# Tuning a nanobody against a DksA/TraR zinc finger protein

The target is a zinc finger DksA/TraR C4-type domain-containing protein from a Gammaproteobacteria bacterium.

Target sequence: MEKLSNQQLAAIRKRLLQLEKNLSQQMEINRDAASIVALDQTSVGRVSRMGAIQQQSIALSTRRKTCLRLKRVQDALRALADNGYGFCEQCNELIAFERLLARPEANLCISCQNHADTKT

Starting nanobody, numbered sequentially along the chain: QVQLVESGGGLVQAGGSLRLSCAASRRTLNYYLVAWFRQAPGKEREFVAKINRAGTSPTYGDSVKGRFTISRDKGKNTVYLQMDSLKPEDTAVYYCAAAPGGRDAISASDYDYWGQGTQVTVSS

Structure prediction before any mutation:
Amino acid sequence: MEKLSNQQLAAIRKRLLQLEKNLSQQMEINRDAASIVALDQTSVGRVSRMGAIQQQSIALSTRRKTCLRLKRVQDALRALADNGYGFCEQCNELIAFERLLARPEANLCISCQNHADTKT
Amino acid sequence: QVQLVESGGGLVQAGGSLRLSCAASRRTLNYYLVAWFRQAPGKEREFVAKINRAGTSPTYGDSVKGRFTISRDKGKNTVYLQMDSLKPEDTAVYYCAAAPGGRDAISASDYDYWGQGTQVTVSS
């Protein structure tokens, strides 16, 4: 069966572990910015309150995107541990090493990813 | 190493239905292409169905197309084979098999991990 070499898998695992650490740290940094801030109308003007709500909305969106990527990175790490890493979920072909090195949490080959992107 | 366990086999009348299940012991099946094969006495192992890792693209052998349905439930870590309109010629030991991937994985040699098999007997 066609598969990635042990050396290739080690390089990808190193990348995934670095990504997991970085994204986890981003989740911690983003936590306070995404928290609902109690607004005291007597101390904060209506324009200032609207800006704070908008900034909280951006932080919540950023936190959600970071969380989703972290989940995919963790899924990729589990796939590595189960000897199931590197294959496209849709067509079952091995994903090119160059793609995995650049985006180690990828679960679709470029062709299937392009199809998924154009259908949405 | 992945160890597969099939269940749901048994005796059924022709025209009846059975649902087979495949799960992996102590590991997730979710990272694998999964297939069902069957082997009747004195015959070679025959491809029945496969499902991609995402659970979105099933493939069937010609002899079961239209009657059998393969699916997966990633939350339950289980792959199913729903067998409807069963015929006596469906009588066989059914095996679950798994591989990380592979183009056109319809040959038994394309699969790395195998279950012990479960007997399905269809009486007339």

All structures and effects described here are computed, and none is measured in an experiment.

## Across the three binding loops

What happens when Y31I in CDR1 is combined with R53H in CDR2?

Result: The mutant is expected to be a much weaker binder than the start, which remains the running best. In the starting design, Tyr31 hydrogen-bonds to the target's Arg78 and lies against Ala79 and Asp82, while Arg53 reaches the target's Gly84, Phe87 and Glu89. The mutant cannot be placed reliably, and either change could be responsible.

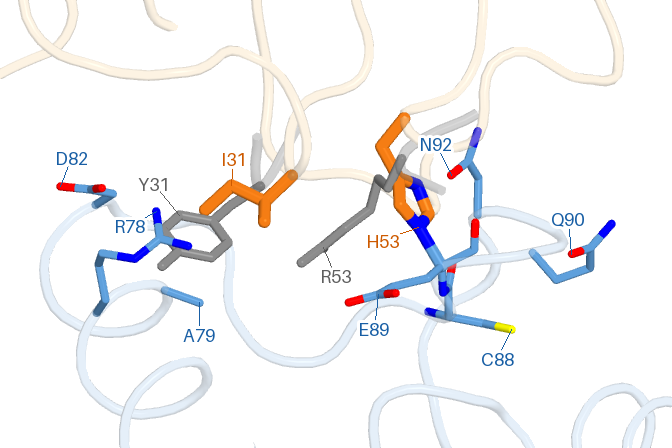
Y31I and R53H near the target's Arg78, Asp82 and Glu89, with old side chains gray, new ones orange and target residues blue. Each close-up shows one of several predicted models, with close polar atoms joined by dashes; some don't hold up in repeat predictions, and the text doesn't count them.

How does S57R in CDR2 fare alongside R103K in CDR3?

Result: A stronger binder is expected, and both changes carry forward. Ser57 only grazes the target's Gln90, whereas the longer arginine rests against it. Lys103 still touches the target's Glu93 but lacks the salt bridge Arg103 made. The added reach may outweigh that loss, though neither change is tested alone.

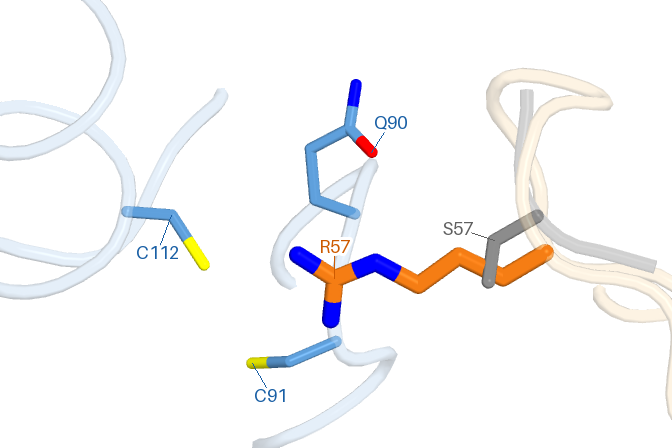
S57R beside the target's Gln90 and Cys91.

What does P100L do in CDR3?

Result: This mutant is expected to be a stronger binder and becomes the running best. Like proline, leucine meets the target's Phe87, plausibly giving the ring a better hydrophobic partner, and its backbone hydrogen-bonds to the target's Asn92. The interface also shifts: Tyr31 gains a hydrogen bond to the target's Asp82 and Arg53 a salt bridge to Glu89, while CDR1 loses some contacts with the target's Arg78, Ala81 and Asp82.

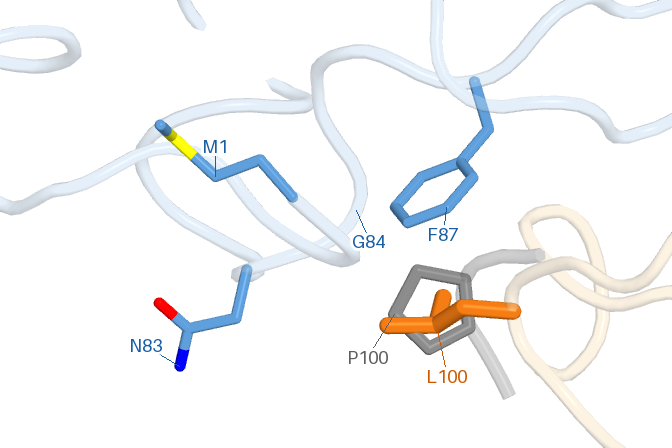
P100L near the target's Gly84 and Phe87.

Do L29I in CDR1 and A99V in CDR3 matter?

Result: Together they are expected to give a stronger binder, so both join the running best. Position 29 has no lasting target contact before or after, and Val99 merely brushes the target's Met1. The contacts do not explain the gain.

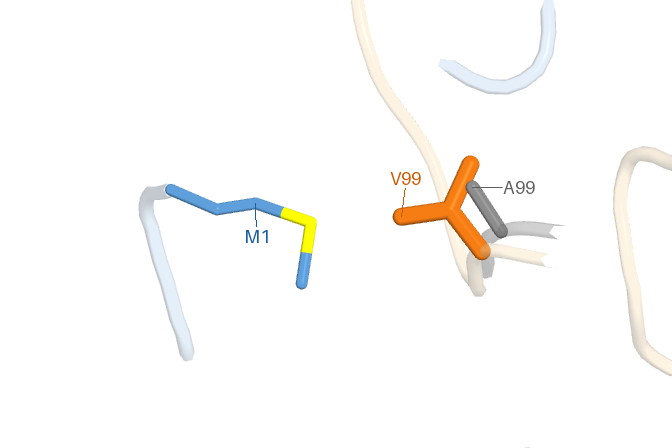
A99V near the target's Met1.

What follows from Y31L in CDR1 with V99P in CDR3?

Result: The mutant is expected to be a much weaker binder, and no dependable binding arrangement emerges. Leucine cannot supply Tyr31's hydrogen bond to the target's Asp82 and may cover Ala79 and Gly84 less well. Proline could also distort CDR3, so the cause is unresolved.

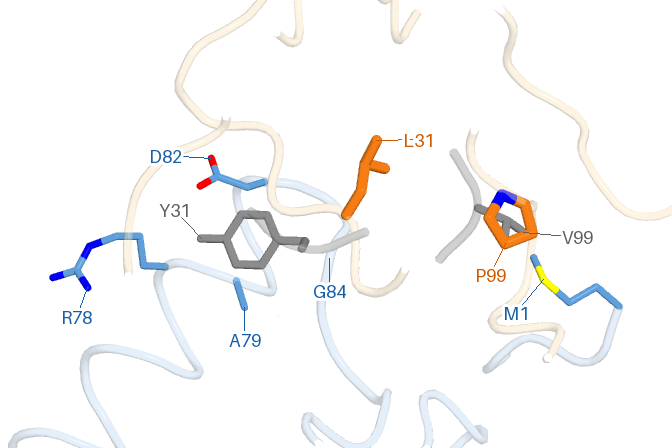
Y31L and V99P laid onto the earlier design's pose, near the target's Met1, Ala79 and Asp82.

## Around the target's Phe87, Gln90 and Asn92

How does the interface take L33R in CDR1?

Result: A weaker binder is expected, and Leu33 stays. Arginine keeps leucine's contact with the target's Asn92 and adds a hydrogen bond to the backbone of Cys91. That bond may not repay the cost of confining a charged group where a hydrophobic one sat.

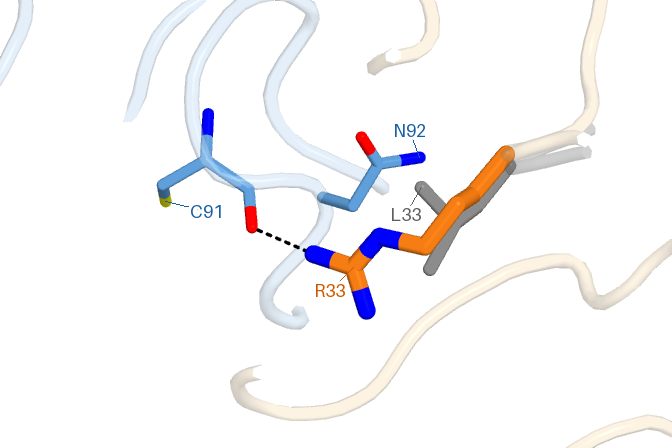
L33R beside the target's Cys91 and Asn92.

What about N52S and R57Q, both in CDR2?

Result: This pair is expected to make a much weaker binder. In the running best, Asn52 hydrogen-bonds to both the backbone and side chain of the target's Gln90, and Arg57 bonds to it too. The shorter replacements touch Gln90 but make none of these bonds, which probably accounts for the drop.

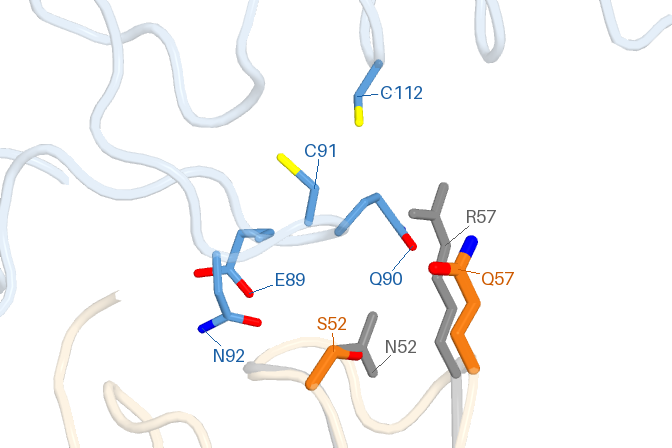
N52S and R57Q around the target's Gln90.

Where does L100R in CDR3 lead?

Result: It is expected to yield a weaker binder. Arginine still meets the target's Phe87 and gains a hydrogen bond to the backbone of Asn83. Even so, this aromatic patch seems better served by uncharged leucine.

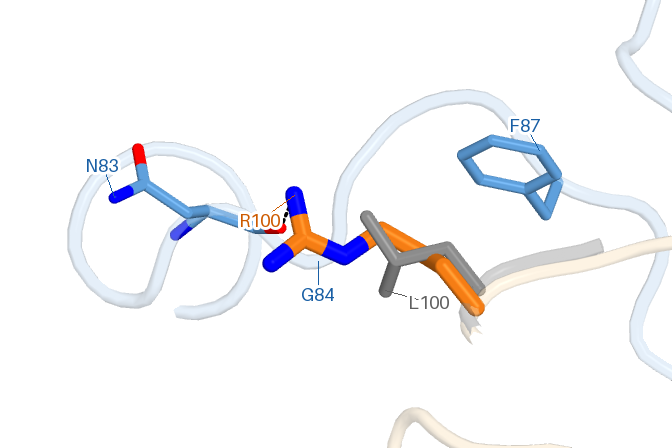
L100R near the target's Asn83 and Phe87.

What is the effect of L33N in CDR1?

Result: The mutant is expected to be a much weaker binder. It has no trustworthy position on the target, so nothing can be said of what replaces Leu33's contact with the target's Asn92. Together with L33R, this suggests that position 33 prefers a hydrophobic side chain, even next to a polar partner.

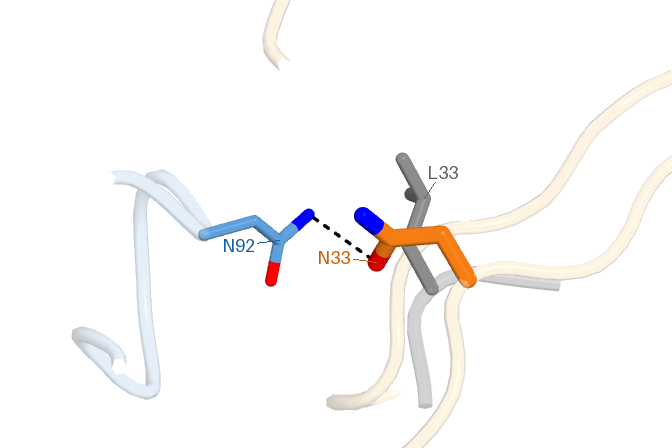
L33N beside the target's Asn92.

## Binder position 53 and CDR3

How do R53M in CDR2 and L100W in CDR3 work together?

Result: A much weaker binder is expected. Methionine touches the target's Phe87 and Glu89 but gives up arginine's salt bridge to Glu89 and hydrogen bond to the Gly84 backbone. The framework's Lys74 also loses its salt bridge to Glu89. Tryptophan spreads across the target's Lys3, Gly84 and Phe87, but its own effect cannot be separated out.

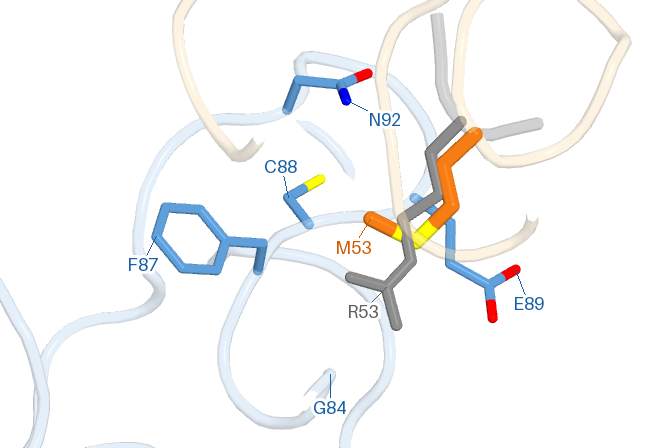
R53M near the target's Gly84, Phe87 and Glu89.

What comes of L100V with K103I, both in CDR3?

Result: The mutant is expected to be a much weaker binder. Valine still touches the target's Phe87, and Ile103 engages the target's Glu93 more than lysine did, including through a backbone hydrogen bond. Elsewhere, Tyr31 and Arg57 lose their hydrogen bonds to the target's Asp82 and Gln90, so a changed fit may be the cost.

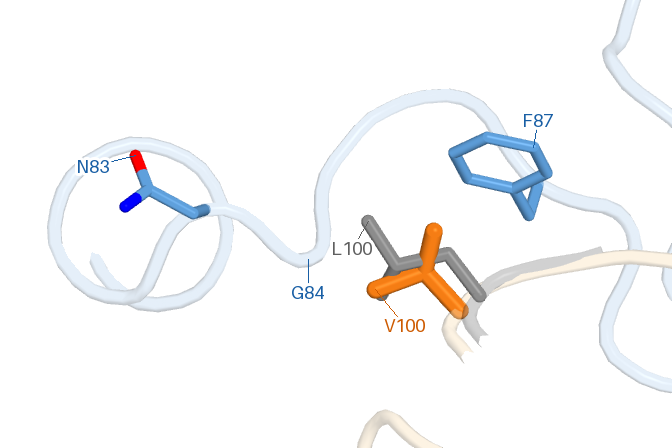
L100V near the target's Gly84 and Phe87.

How does R53N in CDR2 perform alone?

Result: It is expected to be a weaker binder than the running best. Asparagine stays against the target's Glu89, but the salt bridge goes, as do the hydrogen bonds to the target's Gly84 and Asn92. Lys74 again loses its bridge to Glu89. Arginine's length and positive charge both appear useful here.

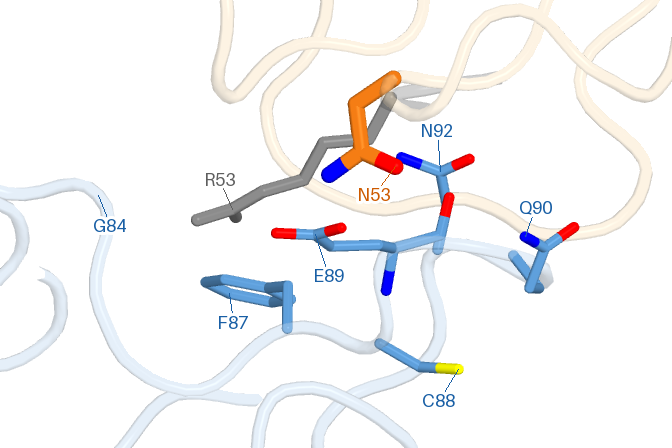
R53N near the target's Gly84, Glu89 and Asn92.

What does L100G mean for CDR3?

Result: Glycine is expected to make a much weaker binder. With no side chain, it hardly reaches the target's Phe87. Tyr31 and Arg53 lose hydrogen bonds to the target's Asp82 and Asn92, although Lys103 gains a salt bridge to Glu93. Leucine likely both covers the ring and steadies the loop.

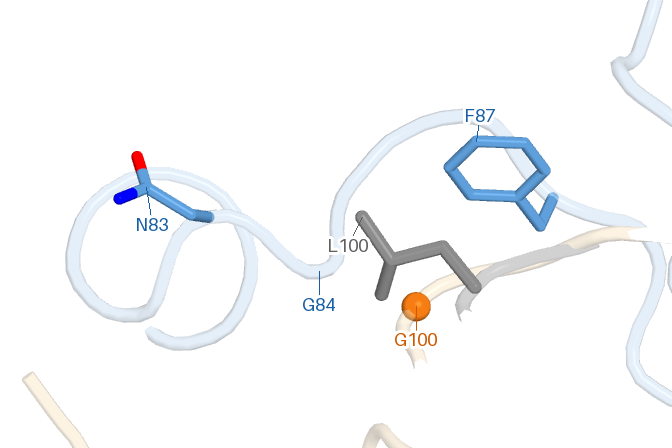
L100G near the target's Phe87.

And G101L, one position further along CDR3?

Result: A weaker binder is expected. Gly101 sits lightly against the target's Met1, Phe87 and Asn92, whereas leucine leans on Glu93. The neighboring Gly102 loses its backbone hydrogen bond to the target's Asn92, suggesting that the added bulk moves the loop out of place.

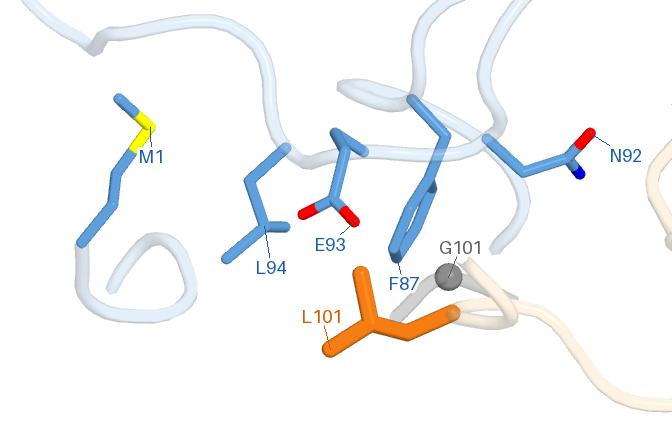
G101L among the target's Met1, Phe87, Asn92 and Glu93.

## CDR2 and its neighboring loops

What does N52E do in CDR2?

Result: The mutant is expected to be a much weaker binder. Glutamate touches the target's Gln90 and Asn92 but loses both of asparagine's hydrogen bonds to Gln90, and Arg57 no longer rests against that residue. Glutamate cannot donate hydrogen bonds as an amide does, and its charge may be unwelcome near the target's Glu89.

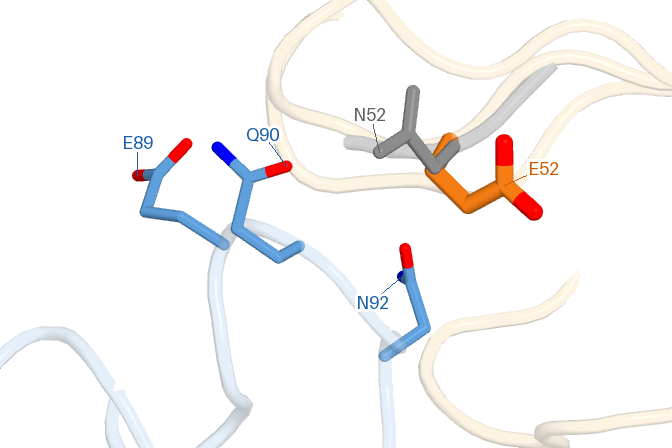
N52E near the target's Glu89, Gln90 and Asn92.

How does Y31S in CDR1 combine with R53Y in CDR2?

Result: The combination is expected to be a much weaker binder, with no convincing fit to the target. Serine removes the ring that lay across the target's Ala79, Asp82 and Gly84, and tyrosine removes the charge that paired with Glu89. Either loss could matter.

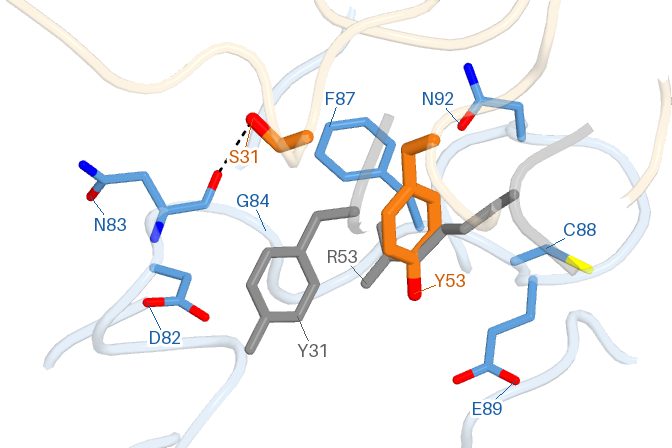
R53Y and Y31S near the target's Asp82, Gly84 and Glu89.

What happens with A54T in CDR2 and D112Y in CDR3?

Result: A much weaker binder is expected. Threonine touches the target's Glu89 but lacks Ala54's backbone hydrogen bond to it. Both salt bridges to Glu89 vanish, along with Arg57's hydrogen bond to the target's Gln90. The binder's Tyr112 loses only a faint contact with the target's Met1. Crowding by threonine is plausible, though it is not isolated.

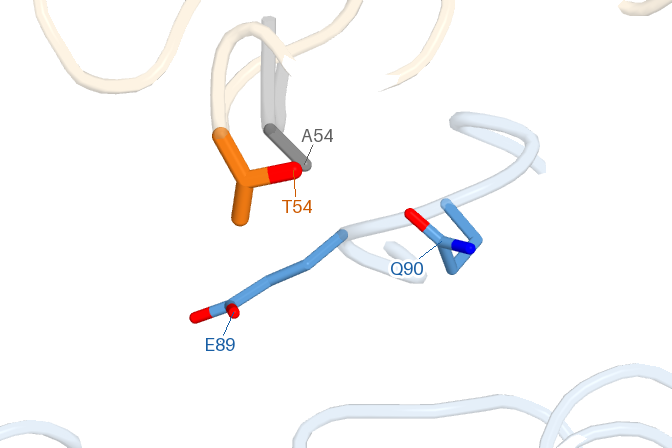
A54T beside the target's Glu89 and Gln90.

What of N52L in CDR2 with L100F in CDR3?

Result: This mutant is expected to be a much weaker binder and cannot be positioned with confidence. Leucine cannot reproduce Asn52's hydrogen bonds to the target's Gln90, which fits the other substitutions there. Whether Phe100 alone would suit the target's Phe87 remains open.

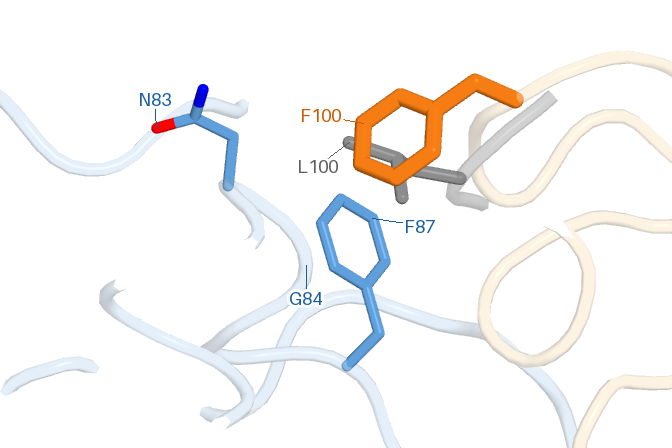
L100F near the target's Gly84 and Phe87.

## What the target wants from a binder

The best design overall carries L29I, S57R, A99V, P100L and R103K. It is expected to be a much stronger binder than the start, although its predicted interface is only moderately certain.

Final sequence: QVQLVESGGGLVQAGGSLRLSCAASRRTINYYLVAWFRQAPGKEREFVAKINRAGTRPTYGDSVKGRFTISRDKGKNTVYLQMDSLKPEDTAVYYCAAVLGGKDAISASDYDYWGQGTQVTVSS

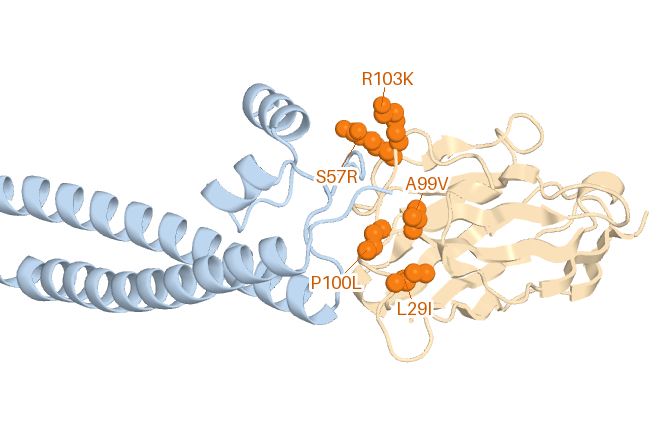
The final complex, with the target pale blue, the binder pale orange and side chains that differ from the start as orange spheres.

The predictions favor a polar CDR2 around the target's Glu89 and Gln90. Arg53 and the framework's Lys74 supply positive charge to Glu89, while the small Ala54 bonds to its backbone. The amide of Asn52 hydrogen-bonds to Gln90, joined by Thr56 and the long Arg57.

On either side, the predictions favor a medium-sized hydrophobic leucine at position 100 against the target's Phe87, and another at 33 against Asn92. Glycines at 101 and 102 appear to let the CDR3 backbone bond to Asn92. Tyr31 offers a ring and a hydrogen bond at the target's helix around Ala79 and Asp82, although it is only ever changed alongside another residue.

The predictions argue against polar or charged side chains at 33, glycine or arginine at 100, bulk at 101, an acid at 52 and losing the arginine at 53. An extra hydrogen bond, as L33R and L100R show, need not improve predicted binding.